User: The target is an AcrR family DNA-binding transcriptional regulator from Pseudonocardiaceae.

Target sequence: MGYHLRDVVGRAIEVLDEYGLESLTMRRLAAELGLQPSALYHHVPNKQTLLAAIADEILRRGRRERRAADWDRRAVEVCANLRDAMLAYRDGADVVITAYTFGLGASEPAGELREALREGGLSGNVAEVGTRALLHLTFGYTAEEQAALQAAGAGAIDWEPAGGGDFEAGIELLLDGLRSKVHR

Starting minibinder: MSKDLTREEAIEILNEEFKEQGVDVELIFSGPPEDGKSALKKVVEAHGGLSPEAQDAYEFLQELN

In silico complex, binder last:
């Protein structure tokens, strides 16, 4: 009885969400699937490839249809959707950020941001810098938020959400800068 | 060169070669040897080439049994 890559990735997300990233090993995943380890390696040749596939699937599951007509509202939408996707699973931010940082996957939000900025009339270089700035703010905010939420849920710290306004305000500050470049 | 290797040494060499990618060669060979050889071939194909020492270790493991 064979498994498809999608079945492997789906179970890996369950393991990630239940036990965390540190517990997600090739050995545990093979055991969870009832596979010989060699069979798992036929589906996924290494852990980096597995993490990249998990990251892409997390983003796919969080995908939403575009609602924003304007480029800057679209950029907000992409960043908010990325944040929500990353928060949906335990350690999801770490998985997505790692896959993106090493060039292994999770590139769809970058493409969507770049497209939105170019629709706004921003030049190629400004669009690239703007894309990275928006991604890095989203990654950093979300990673910090998820770590605090998980630590608070475990009783390790006393922490209350700030209500999310800092994320939106940070994105708007970046967009103010990008808007100033549109007519150049 | 392959005649000077043990199974454990070959596994250690390949684990070091694949360190950043997260491969456990001992785990690959925990079941039937032919399945391990086949899986290791897939792993090597994904890696994109081996150092000379790792190539010797790979060939040694492919010749087991």
């Amino acid at each position: 009885m064979g498994y498809h890559l999608r079945d492997v990735v789906g179970r890996a997300i369950e393991v990630l969400d239940e036990y965390g990233l540190e517990s997600l090993t090739m050995r545990r995943l093979a055991a969870e699937l009832g596979l010989q380890p060699s069979a798992l390696y036929h589906h996924v040749p290494n852990k980096q490839t597995l993490l990249a596939a998990i990251a892409d699937e997390i983003l796919r599951r969080g995908r939403r249809e575009r609602r924003a007509a304007d480029w800057d509202r679209r950029a907000v939408e992409v960043c908010a959707n990325l944040r929500d996707a990353m928060l949906a699973y335990r350690d999801g931010a770490d998985v997505v950020i790692t896959a993106y940082t090493f060039g292994l996957g999770a590139s769809e939000p970058a493409g969507e941001l770049r497209e939105a900025l170019r629709e706004g009339g921003l030049s190629g270089n400004v669009a690239e810098v703007g894309t990275r700035a928006l991604l890095h703010l989203t990654f950093g905010y979300t990673a910090e938020e998820q770590a605090a939420l998980q630590a608070a849920g475990a009783g390790a710290i006393d922490w209350e959400p700030a209500g999310g306004g800092d994320f939106e305000a940070g994105i708007e500050l970046l967009l103010d800068g990008l808007r100033s470049k549109v007519h150049r | 060169m392959s005649k000077d290797l043990t199974r454990e040494e070959a596994i250690e060499i390949l684990n070091e070669e694949f360190k950043e990618q997260g491969v456990d060669v001992e785990l690959i060979f925990s079941g039937p040897p032919e399945d391990g050889k086949s899986a290791l071939k897939k792993v090597v194909e994904a890696h994109g080439g081996l150092s000379p020492e790792a190539q010797d270790a790979y060939e040694f493991l492919q010749e087991l049994n």

All structures and outcomes here are computer predictions, and no experiment has confirmed them.

The first step changes the binder's Glu20 to Tyr, Gln21 to Asn and Ser38 to Val. On the target, Glu20 has a backbone hydrogen bond with Gln48, Gln21 packs against Asn46 and Gln48 and pairs backbones with Lys47 and Gln48, and Ser38 hydrogen-bonds to His42. What happens?

Advisor: The variant underperforms the starting design in silico, so that design stays the parent. Asn21 keeps only the backbone bond to target Lys47, Tyr20 grazes target Gln48, and Val38 grazes target His42. Binder Ala39 also loses its bond to that histidine. The lost hydrogen bonds probably matter, though no single mutation can be blamed.

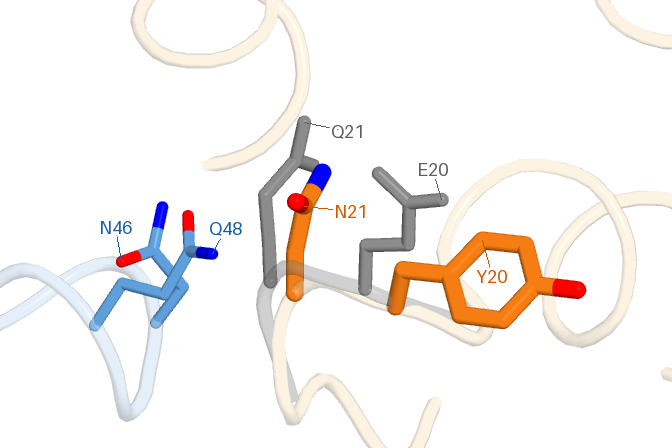
Gln21 to Asn and Glu20 to Tyr beside target Asn46 and Gln48, with old side chains gray, new ones orange and target residues blue. Here and below, any dashes link polar atoms that lie close in one sampled model; the text follows the consensus of the predictions, so the two can differ.

User: What about Ala39 to Lys with Ala46 to Trp, both in the binder's third helix? Ala39 rests on target Ser38 and has a backbone hydrogen bond with target His42, while Ala46 rests on target Pro45.

Advisor: This pair underperforms by a wide margin in silico, with no reliable placement for the binder. The helix may lie too close to the target for such large side chains.

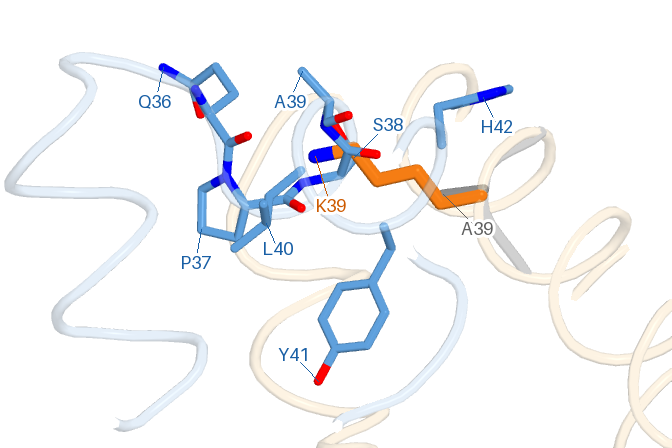
Ala39 to Lys, overlaid on the parent's pose, near target Ser38, Tyr41 and His42.

User: And Asp35 to Glu with Ala46 to Ser? Asp35 only brushes target Ser38, and Ala46 has that contact with target Pro45.

Advisor: It outperforms the parent in silico, and both mutations carry forward. Ser46 still packs against target Pro45, and Glu35 lightly touches target Gln36, Ser38 and His42. These small contact changes do not explain the gain.

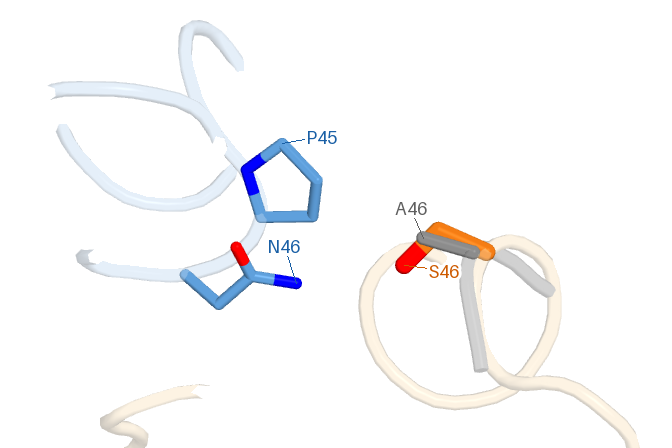
Ala46 to Ser beside target Pro45 and Asn46.

User: Next come Asp24 to Glu and Ala39 to Ser. Asp24, in the loop before the second helix, has a backbone hydrogen bond with target Tyr41. Ala39 meets target Ser38 and His42.

Advisor: Conservative as they look, they underperform heavily in silico, leaving the binding mode uncertain. Either the loop depends on aspartate's exact length, or position 39 may not accept even an added hydroxyl.

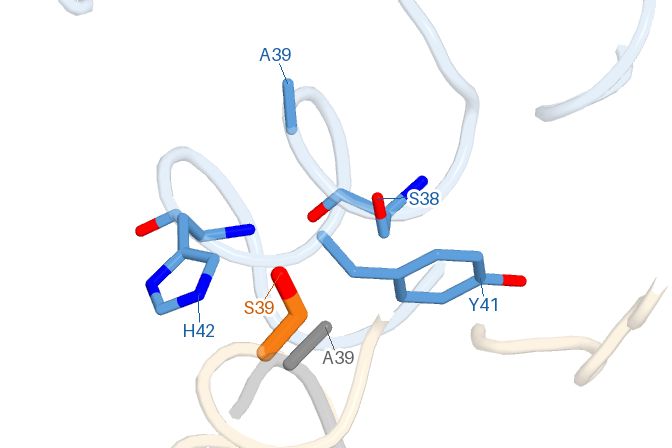
Ala39 to Ser, overlaid on the parent's pose, near target Ser38, Tyr41 and His42.

User: How do Ala39 to His and Val43 to Trp fare? Ala39 sits by target Ser38 and His42, and Val43 packs against target Tyr41 and Pro45.

Advisor: They greatly underperform in silico, and no dependable complex emerges. Two rings on the same helix face could hold the binder away from the target.

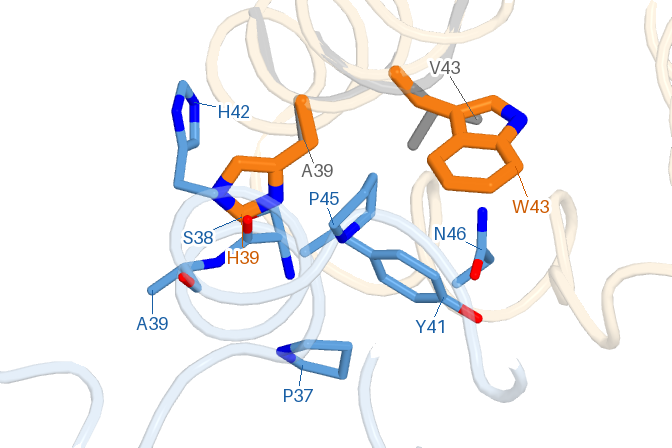
Ala39 to His and Val43 to Trp, overlaid on the parent's pose, near target Tyr41, His42 and Pro45.

User: Suppose the loops change, with Asp24 to Phe, Gly31 to Asn and Pro32 to Gln. Asp24 bonds to target Tyr41, while the other two just skim target Gln36.

Advisor: In silico, that underperforms severely and gives no trustworthy pose. Glycine, proline and aspartate often shape turns, so the cost may lie in the binder's own geometry.

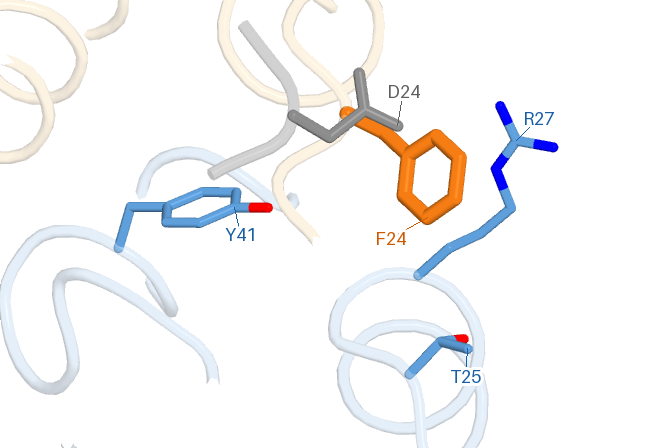
Asp24 to Phe near target Thr25, Arg27 and Tyr41.

User: What of Gln21 to Tyr and Glu35 to Leu? Gln21, ending the first helix, packs against target Asn46 and pairs backbones with target Lys47 and Gln48. Glu35 lightly touches target Gln36, Ser38 and His42.

Advisor: The design falls far short, underperforming in silico with its docking unresolved. Both sites face polar residues, which may suit these more hydrophobic side chains poorly.

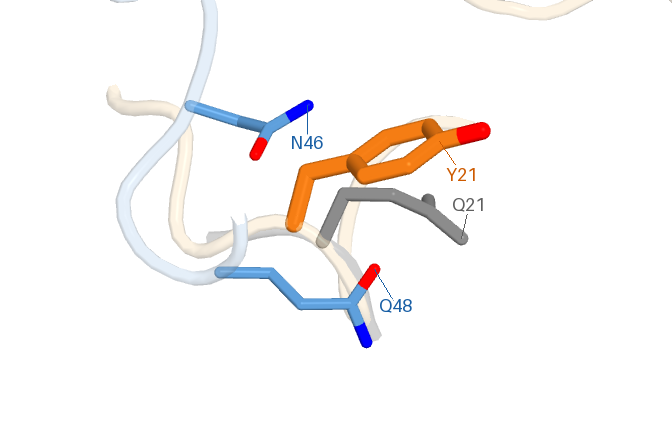
Gln21 to Tyr, overlaid on the parent's pose, near target Asn46 and Gln48.

User: This step combines Glu20 to Asp, Leu27 to Asp and Glu35 to Asp. Leu27, in the second helix, lies against target Met26, Arg27 and Pro37. Glu20 now only grazes target Gln48, and Glu35 has its light contacts.

Advisor: It ties with the parent in silico and is not carried forward. Asp27 forms a salt bridge with target Arg27 and still packs against target Pro37, but leaves target Met26. Asp20 and Asp35 make only faint contact, while binder Gln21 gains a hydrogen bond to target Asn46. The polar gains may simply offset the lost packing.

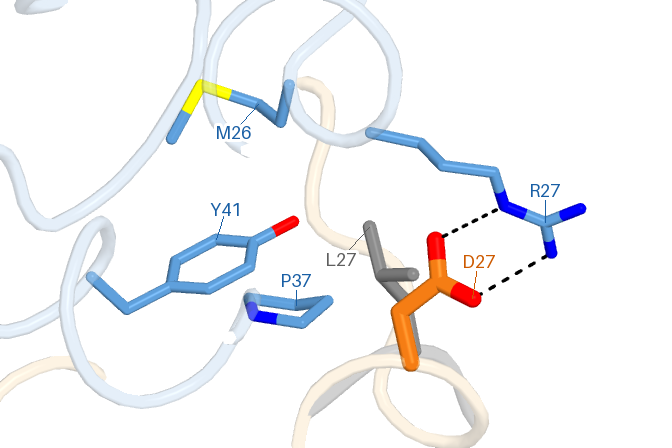
Leu27 to Asp among target Met26, Arg27, Pro37 and Tyr41.

User: And Leu27 to Tyr, Ser38 to Thr and Val43 to Pro? On the target, Leu27 touches Met26, Arg27 and Pro37, Ser38 hydrogen-bonds to His42, and Val43 touches Tyr41 and Pro45.

Advisor: This combination outperforms in silico and becomes the parent. Tyr27 spreads across target Arg27, Ala30, Pro37 and Tyr41. Thr38 packs against target Ser38, and Pro43 keeps valine's partners. Binder Glu35 gains packing with target Pro37 and a hydrogen bond to the backbone of target Ser38. Binder Ala39 also reaches target Pro37, but loses its bond to target His42. The ring's broader coverage plausibly helps, though the three mutations share the credit.

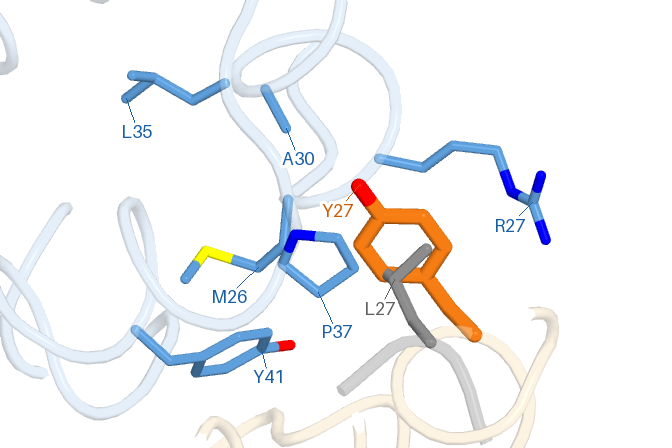
Leu27 to Tyr among target Met26, Arg27, Ala30, Pro37 and Tyr41.

User: From there, what do Glu20 to Phe and Ala39 to Pro do? Glu20 brushes target Gln48, and Ala39 nestles against target Pro37 and Ser38.

Advisor: They underperform sharply in silico, and the binder finds no clear position. Proline lacks a backbone amide hydrogen, so a second one near binder Pro43 may distort the helix. Phe20 could also contribute.

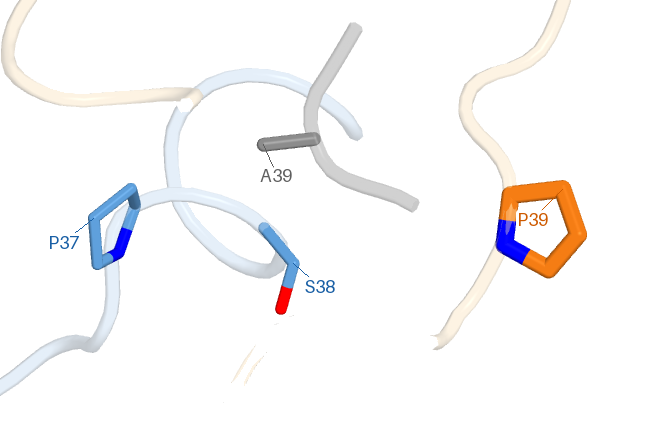
Ala39 to Pro, overlaid on the parent's pose, beside target Pro37 and Ser38.

User: How about Asp24 to Tyr with Pro43 to Met? Asp24 has its backbone bond with target Tyr41, and Pro43 packs against that tyrosine and target Pro45.

Advisor: The result underperforms by a long way in silico, without a credible docked structure. Methionine may be too long for a spot that accepts valine and proline, or the loop may need its aspartate.

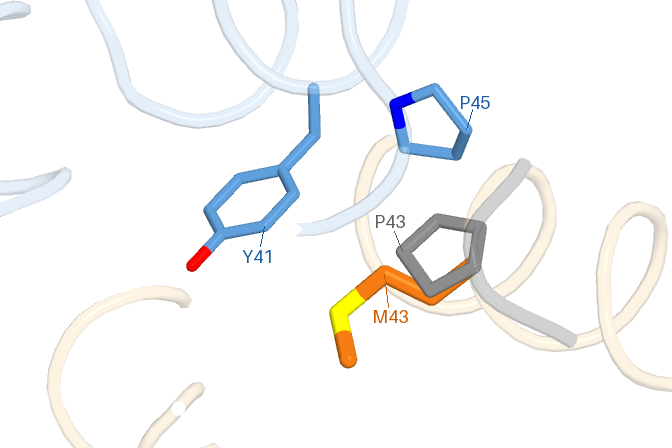
Pro43 to Met, overlaid on the parent's pose, beside target Tyr41 and Pro45.

User: Consider Glu20 to Asn and Val23 to Leu. Glu20 skims target Gln48, while Val23, in the loop, packs against target Tyr41 and Asn46.

Advisor: These underperform drastically in silico, and the pose becomes unreliable. Since aspartate at position 20 was tolerated in an earlier combination, suspicion leans toward leucine, whose extra length may not fit.

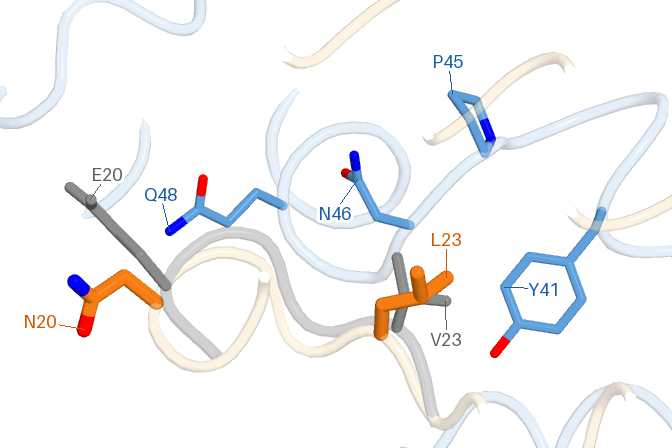
Val23 to Leu and Glu20 to Asn near target Tyr41, Asn46 and Gln48.

User: What happens with Gln21 to Asp and Tyr27 to Glu? Gln21 engages target Asn46, Lys47 and Gln48, and Tyr27 covers target Arg27, Ala30, Pro37 and Tyr41.

Advisor: The variant underperforms strongly in silico. Glu27 makes a salt bridge with target Arg27, packs against target Pro37 and Tyr41 and hydrogen-bonds to the latter, but misses target Ala30. Asp21 loses the backbone bond to target Lys47, and binder Glu35 loses its hold on target Pro37 and Ser38. Binder Lys42 and Ser46 gain hydrogen bonds to target His42 and Asn46 respectively, yet the new polar contacts apparently cannot replace what is lost.

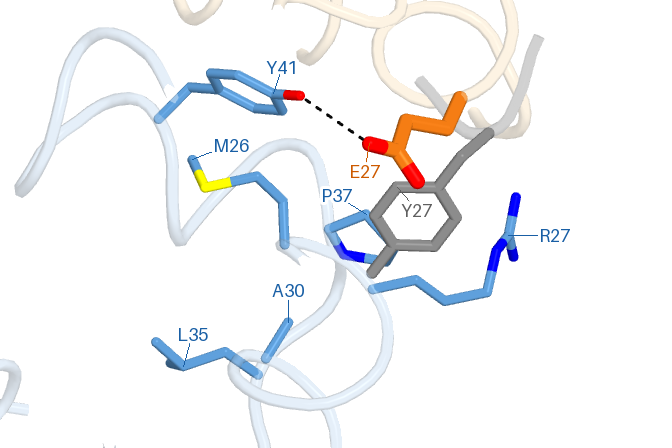
Tyr27 to Glu among target Arg27, Ala30, Pro37 and Tyr41.

User: And Asp24 to Ile with Tyr27 to Leu? Both current residues contact target Tyr41, and Tyr27 also covers target Arg27, Ala30 and Pro37.

Advisor: In silico the pair underperforms markedly, with no settled binding mode. Earlier parents dock with Leu27, so Ile24 is the likelier cause. The contact at position 24 uses the backbone, so aspartate's side chain may serve to hold the loop in shape.

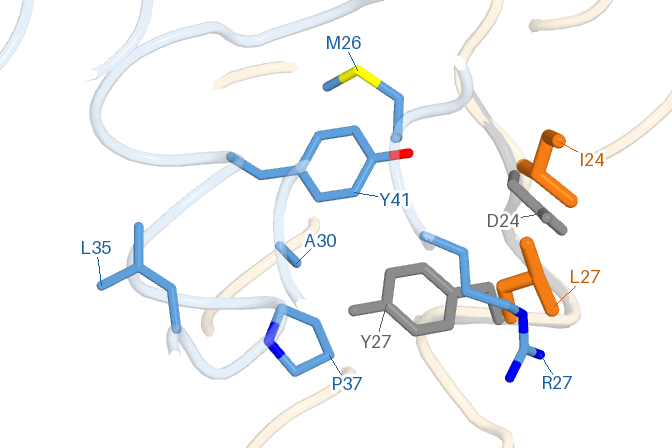
Tyr27 to Leu and Asp24 to Ile, overlaid on the parent's pose, near target Arg27, Pro37 and Tyr41.

User: What about Tyr27 to Trp and Lys42 to Val? Tyr27 occupies that same patch, and Lys42, in the third helix, lies against target His42.

Advisor: This underperforms by a large margin in silico, and the arrangement is left in doubt. Tryptophan may overfill the patch, or valine, shorter and less suited to helices, may lose lysine's contact.

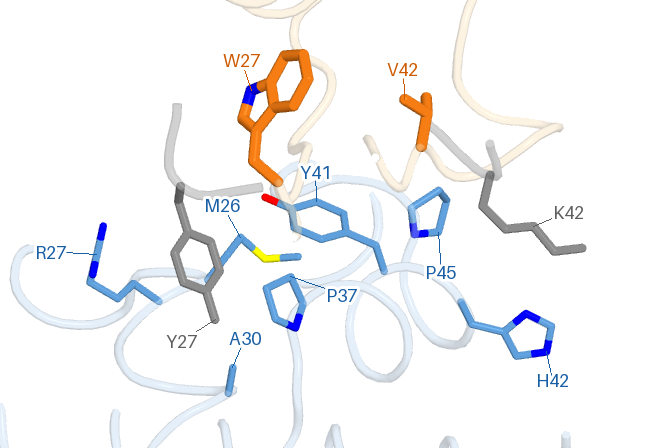
Tyr27 to Trp and Lys42 to Val, overlaid on the parent's pose, near target Arg27, Tyr41 and His42.

User: Take Val23 to Ser and Ile28 to Gln. Both current residues pack against target Tyr41, and Val23 also meets target Asn46.

Advisor: The mutations underperform steeply in silico and yield no convincing complex. Polar replacements probably strip away the hydrophobic cover around the target's tyrosine ring.

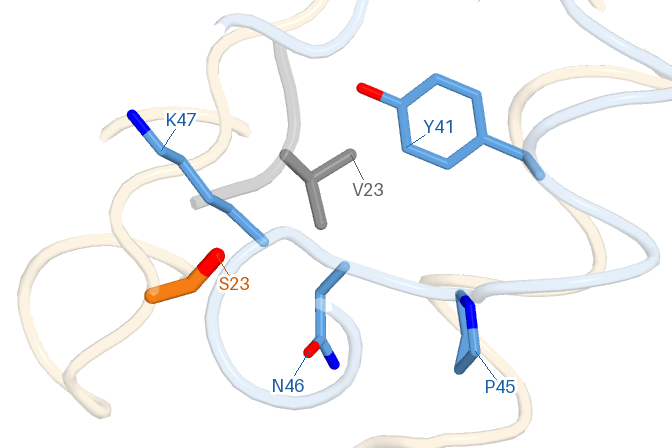
Val23 to Ser, overlaid on the parent's pose, near target Tyr41, Pro45 and Asn46.

User: How do Glu35 to Asp and Thr38 to Glu compare? Glu35 packs against target Gln36 and Pro37 and hydrogen-bonds to the backbone and side chain of target Ser38. Thr38 rests on that serine.

Advisor: They outperform in silico, making this the new parent. Asp35 keeps the hydrogen bonds and now packs against target Ser38 instead of Gln36 and Pro37. Glu38 also rests on the serine. The shorter acid may hold those bonds with less flexibility, but neither mutation is tested alone.

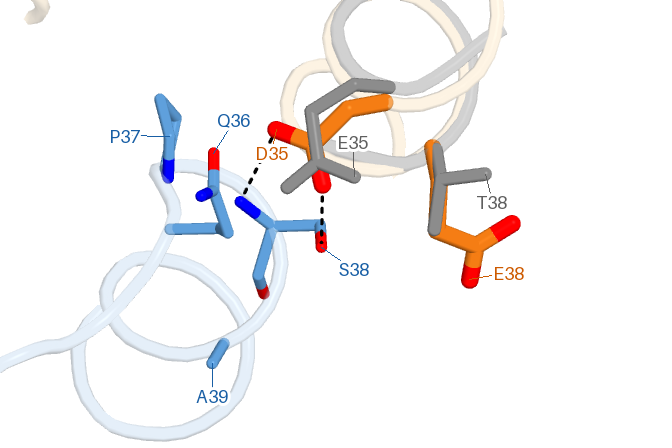
Glu35 to Asp and Thr38 to Glu near target Gln36, Pro37 and Ser38.

User: And Pro43 to Phe with Ser46 to Leu? Both current residues pack against target Pro45, and Pro43 also touches target Tyr41.

Advisor: That underperforms deeply in silico, with no reliable pose, so the parent stands. As with earlier enlargements here, crowding around target Pro45 is a plausible reason.

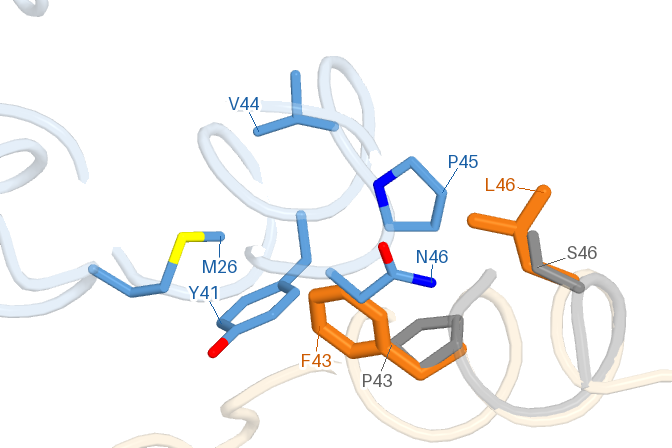
Pro43 to Phe and Ser46 to Leu, overlaid on the parent's pose, near target Tyr41 and Pro45.

User: Which design is best overall, and what does this target want?

Advisor: The best design is the current parent: MSKDLTREEAIEILNEEFKEQGVDVEYIFSGPPEDGKEALKKPVESHGGLSPEAQDAYEFLQELN

It far outperforms the start in silico, with a confidently predicted interface. It carries Leu27 to Tyr, Ser38 to Glu, Val43 to Pro and Ala46 to Ser, while position 35 is back to aspartate.

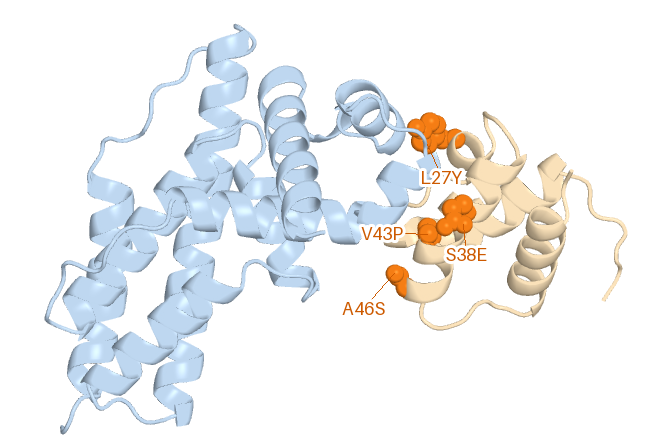
The final complex, with the target pale blue, the binder pale orange and side chains that differ from the start as orange spheres.

The predictions favor surrounding target Tyr41 with binder Val23, Tyr27, Ile28 and a compact Pro43, with Tyr27 extending over target Arg27, Ala30 and Pro37. They favor keeping binder Glu20, Gln21, Gly22 and Asp24, whose backbone-mediated hydrogen bonds reach target Gln48, Lys47 and Tyr41. Along the binder's third helix, they favor Asp35 bonding to target Ser38 with Glu38 alongside, a small Ala39 against target Pro37 and Ser38, Lys42 over target His42, and a small Ser46 against target Pro45.

Because the mutations come in groups, individual preferences remain inferences. The predictions argue against adding bulk at binder positions 39, 43 and 46, replacing the binder's Gln21, Val23, Asp24 or Ala39, and trading the ring at position 27 for a salt bridge.